Side-chain edits in a nanobody against a DUF4376 protein

The target was a DUF4376 domain-containing protein from Rhodobacterales, possibly one domain of the full protein. Its site combined a loop bearing a glutamine and an aspartate with neighbouring strands and helices.

Target sequence: MTFTLNITTAEQRTAATREALLADVAGIRWQRETGGITLQDGSVVATDERSTAKLTATVTSLQNGMVTAPINFKFPQGWQPVSQAEIEAVAAAVAQHVQSCFDAELTVSGQIDALTDAEVLTFDVAAAFAAAMEMALETGT

Starting nanobody sequence: QLQLVESGGGLVQAGGSMRLSCAASRNIEALVVGWHRQAPGKQRELVAKIGLFGINYADSVKGRFTISRDNTKNTVYLQMNSLKVEDTAVYYCAASRLDYRPSYWGQGTQVTVSS

Residues are numbered sequentially along each chain, not by an antibody scheme. All structures and effects on binding described here came from computational prediction, and none was measured at the bench.

In the starting design, target Q40 made hydrogen bonds with binder K49 in CDR2 and S96, L98, D99 and Y100 in CDR3. Target D41 bonded to the backbone of binder L52 and F53 in CDR2, and target S83 to binder E29 in CDR1. Each design below was made from the running best, initially this starting sequence, and compared with it. Edits always refer to the binder.

1. E29->R/A30->S, in CDR1, was predicted to bind worse. Binder E29 had bonded to target S83 and rested against A85 and E86, while binder A30 only grazed that helix. The variant could not be placed reliably, so loss of the S83 bond was only a possible cause.

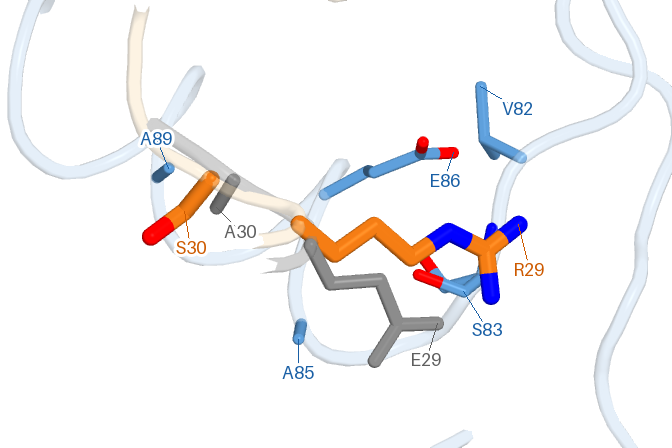
E29->R/A30->S overlaid on the earlier pose near target S83, A85 and E86, with old side chains gray, new ones orange and target residues blue. Throughout, dashed lines are the polar contacts of just the one model drawn; the text goes by what most predictions agree on, which may be fewer bonds.

2. L98->I, in CDR3, also gave worse predicted binding. The leucine had nestled against target L39, A89 and V90 while its backbone paired with that of target Q40. No dependable pose emerged for isoleucine, which is similarly hydrophobic but branches closer to the backbone and may have fitted this patch less well.

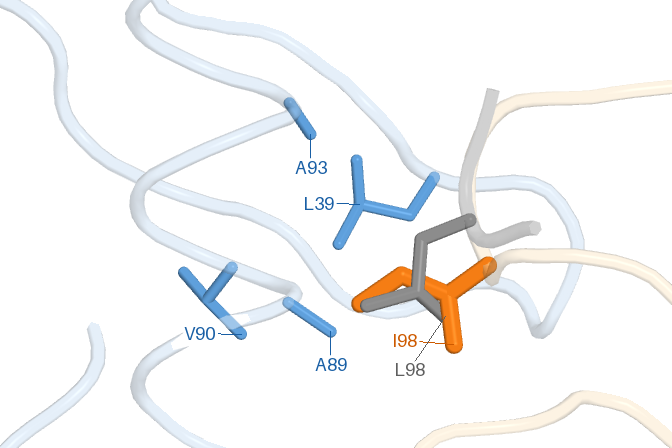
L98->I beside target L39, A89, V90 and A93.

3. Y100->G was predicted to bind better and became the running best. Both residues made a backbone hydrogen bond to target Q40, so the ring was not needed for that contact. Removing it may have helped CDR3 settle, although the contacts did not explain the gain.

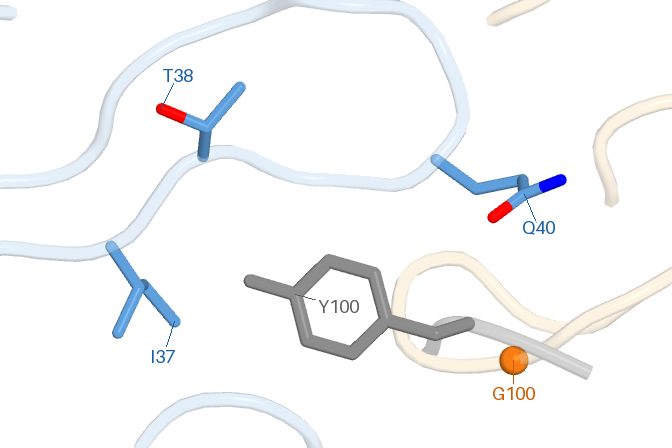
Y100->G beside target I37, T38 and Q40.

4. With F53->Y/L98->R, the nanobody was expected to bind worse. Binder F53 had lain against target S43, F75 and Q80, and binder L98 against the nonpolar patch at target L39, A89 and V90. The new pose was uncertain. Burying a charge in that patch could be costly, but the added hydroxyl at binder position 53 might also have mattered.

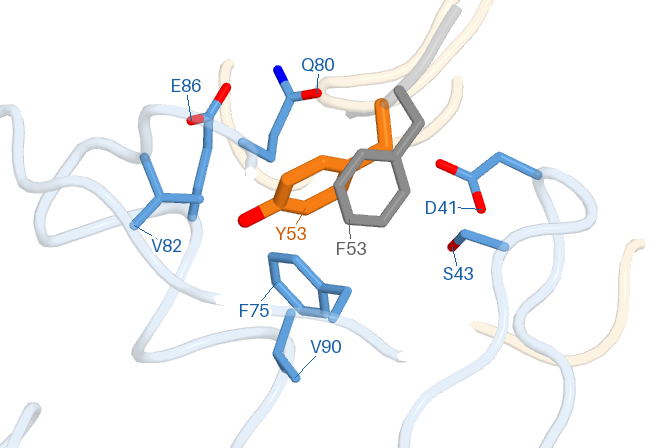
F53->Y overlaid on the earlier pose near target D41, S43, F75 and Q80.

5. G51->L/L98->F was predicted to bind far worse. Binder G51 had scarcely reached target D41, whereas binder L98 had occupied the nonpolar patch. Giving the glycine a bulky side chain may have distorted CDR2, but with paired edits and no trustworthy pose, neither could be singled out.

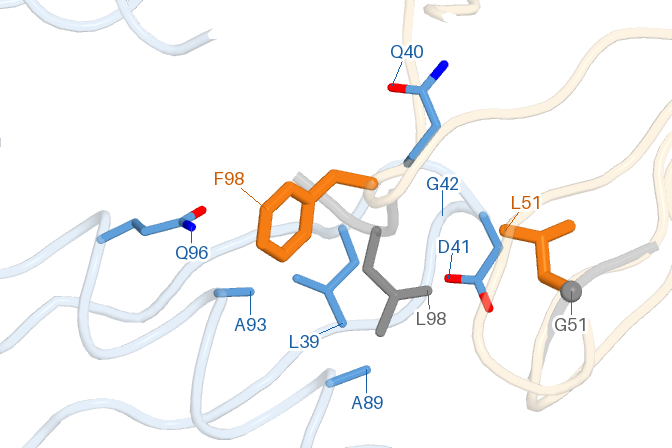
G51->L/L98->F overlaid on the earlier pose near target L39, Q40, D41 and A89.

6. L52->F/G100->R left predicted binding about the same and was not kept. Binder F52 retained the backbone bond to target D41 and spread from E86 onto F75, Q80, V82 and V90. Binder R100 gave up the bond to target Q40 for one to the backbone of G140, and touched T141. More contact brought no net benefit.

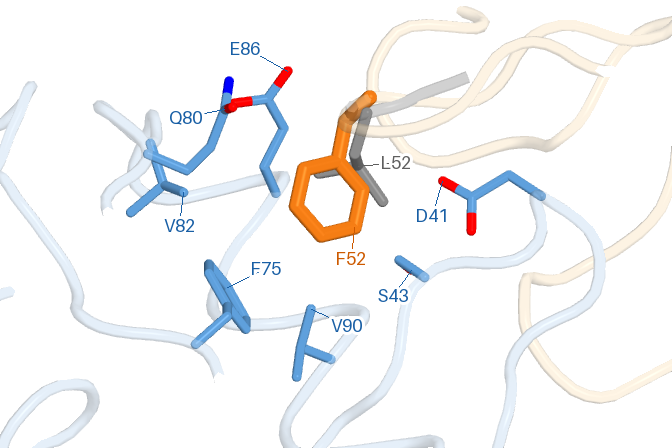
L52->F among target D41, F75, Q80, V82, E86 and V90.

7. G54->F/D99->Y was predicted to bind better, and both edits were carried forward. Binder G54 had made no lasting contact, but F54 bonded through its backbone to target D41 and covered G42, S43 and Q77. Where binder D99 had touched only target A93, Y99 also reached I37, Q96, H97 and L137, with a hydrogen bond to H97. Either ring could have helped by burying more surface.

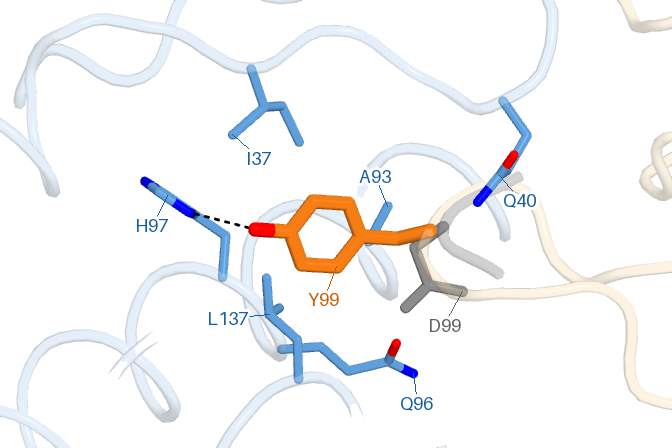
D99->Y among target I37, A93, Q96, H97 and L137.

8. F54->A made little difference to predicted binding, so F54 stayed. Alanine touched only target D41, without the backbone bond. Meanwhile binder N56 bonded to the backbone of target D41, binder F53 reached target V90, and binder Y99 left target I37. The ring at 54 thus appeared dispensable, suggesting that Y99 mattered more in the preceding design.

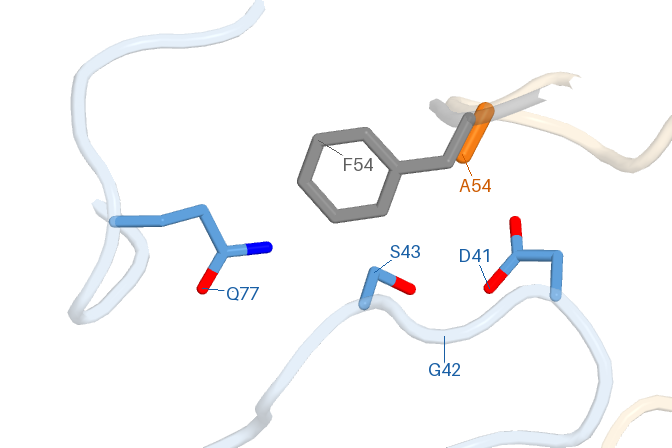
F54->A beside target D41, G42, S43 and Q77.

9. P102->K gave better predicted binding and joined the running best. The proline had no stable target contact, and the lysine merely brushed target L137, E138 and G140. Binder F53 exchanged target S43 for E86 and V90, while binder E29 lost both its bond to target S83 and its closeness to the like-charged E86. A freer CDR3 backbone or a positive charge near target E138 might have helped, but no firm lysine contact accounted for the result.

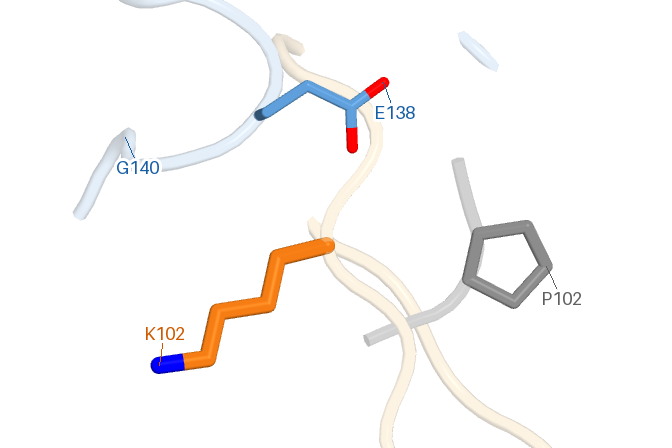
P102->K near target E138 and G140, with the earlier binder overlaid on the new pose.

10. N56->R was predicted to bind about as well and was set aside. The asparagine had only skimmed target D41, and the arginine found no steady partner, while binder F54 stopped packing against that aspartate. Placing a positive charge near an acidic residue was not enough to form a salt bridge.

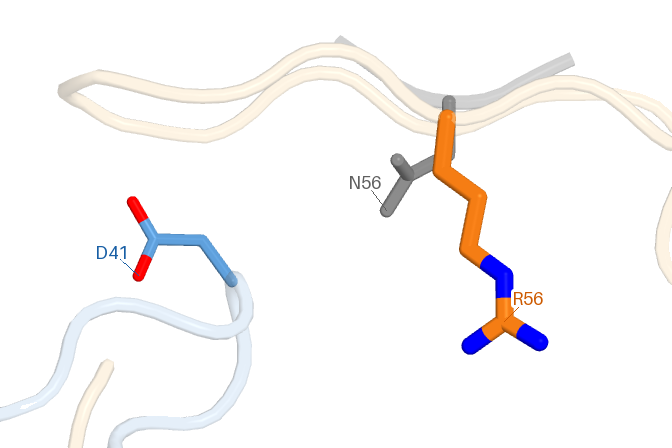
N56->R near target D41.

11. Y99->W was expected to bind worse. Tryptophan kept the contacts with target A93, Q96, H97 and L137, and traded target S100 for I37. Binder R101 also lost its backbone pairing with target L137, suggesting that the larger ring displaced the adjoining stretch of CDR3.

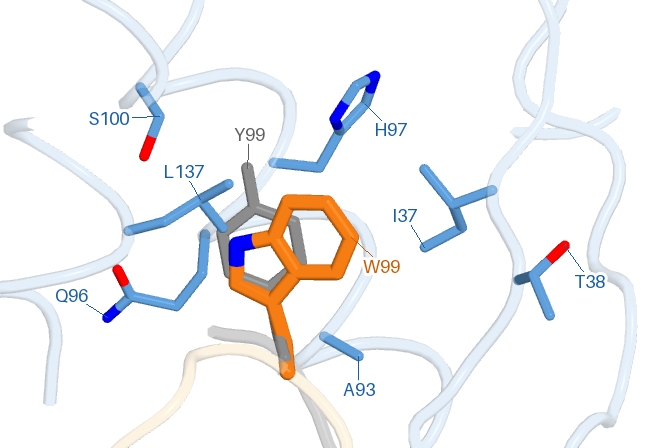
Y99->W among target I37, A93, Q96, H97, S100 and L137.

12. Predicted binding was also worse with Y99->F. Phenylalanine met the same target residues as tyrosine, namely A93, Q96, H97, S100 and L137, so the packing partners offered no explanation. The missing hydroxyl had bonded to target H97 in design 7, though not in the running best's model, and it plausibly suited this partly polar surface.

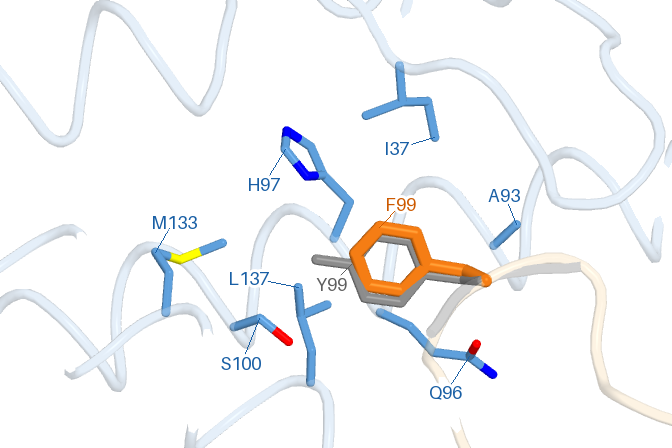
Y99->F among target A93, Q96, H97, S100 and L137.

13. G51->P/R97->K was predicted to bind far worse. Binder P51 pressed on target D41, binder F53 lost its backbone bond to that residue, and binder F54 lost its packing on target D41 and G42. Binder position 97 made only glancing contact before and after. New contacts from binder L98 to target V90 and binder Y99 to target S100 did not compensate. A disturbed CDR2 backbone seemed a likely cause, although neither edit was tested alone.

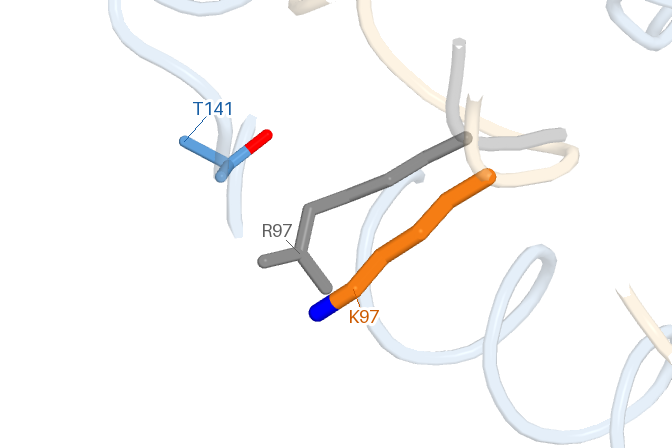
R97->K near target T141.

14. L98->Y/G100->S was predicted to bind better and became the running best. Binder Y98 touched target L39 and A89 and regained V90, and both edited positions kept their backbone bonds to target Q40. Binder E29 returned to target S83 and E86, while binder F53 withdrew from target V82, E86 and V90. Tyrosine may have filled the patch more fully, but its share could not be separated from serine's. Its fit argued against ring size alone as the trouble in design 5.

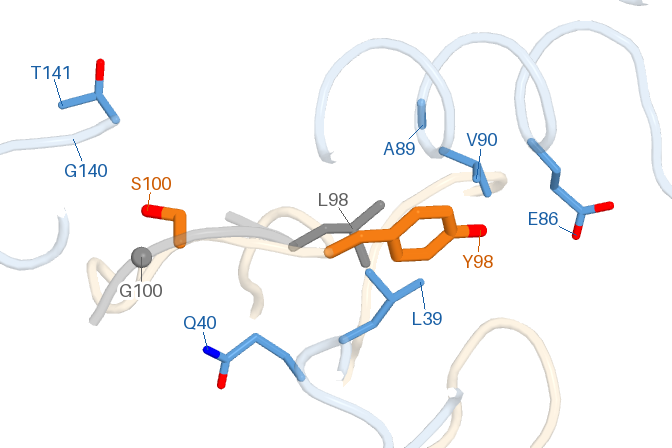
L98->Y/G100->S with target L39, Q40, A89, V90 and T141.

15. S100->R/R101->G left predicted binding essentially unchanged and was not adopted. Removing binder R101 cost a salt bridge to target E134. Binder R100 kept the backbone bond to target Q40 and leaned on L137, while binder R97 gained hydrogen bonds to target Q40 and Q96. These changes may have offset one another.

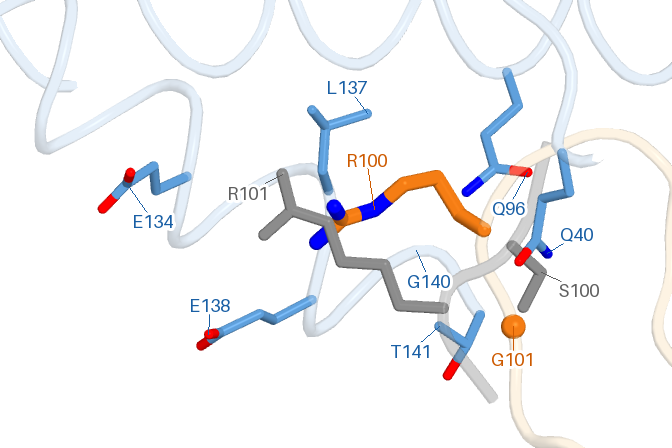
S100->R/R101->G with target Q40, Q96, E134 and L137.

16. With A30->K/Y98->E, predicted binding was far worse. Binder K30 formed a salt bridge with target E88, but binder E29 lost its bond to target S83. Binder E98 bonded to the backbone of target Q40 and D41, yet left A89 and V90 and brought its negative charge close to that of D41. Repulsion and lost nonpolar packing probably outweighed the new bonds, though the CDR1 edit may have contributed.

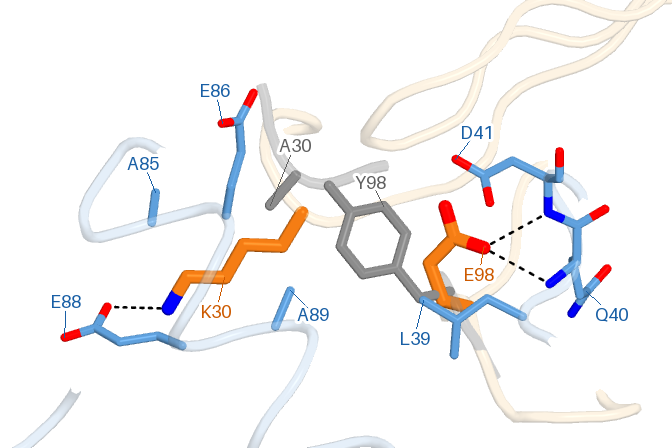
A30->K/Y98->E with target L39, Q40, D41, E88 and A89.

The overall best was design 14, which was predicted to bind far better than the start and had a confidently modelled interface. Relative to the start, it carried G54->F/L98->Y/D99->Y/Y100->S/P102->K.

Final nanobody sequence: QLQLVESGGGLVQAGGSMRLSCAASRNIEALVVGWHRQAPGKQRELVAKIGLFFINYADSVKGRFTISRDNTKNTVYLQMNSLKVEDTAVYYCAASRYYSRKSYWGQGTQVTVSS

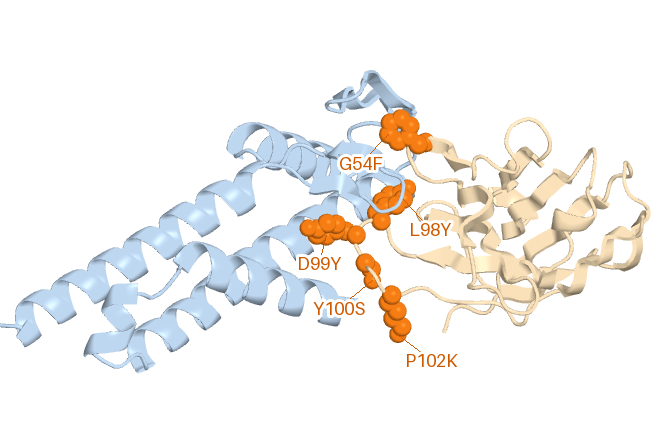
The whole final complex, with the target pale blue, the binder pale orange and side chains that differ from the start as orange spheres.

Against this target, the predictions favored a binder whose backbone held the target loop, with binder positions 52 to 54 bonding to target D41 and binder positions 98 and 100 to target Q40. The clearest side-chain preference was tyrosine at binder 99, against target A93, H97 and L137, where it outdid both phenylalanine and tryptophan. At binder 98, they favored leucine, or tyrosine together with serine at 100, to cover target L39, A89 and V90. Lysine was preferred to proline at binder 102. Supporting contacts ran from binder L52 and F53 to target F75, binder E29 to target S83, and binder R101 to target E134, while binder positions 54, 56 and 100 tolerated some variety.

The predictions disfavored isoleucine at binder 98 and tyrosine at binder 100. They also argued for keeping glycine at binder 51 and avoiding either charge at binder 98, although that advice rested on paired edits.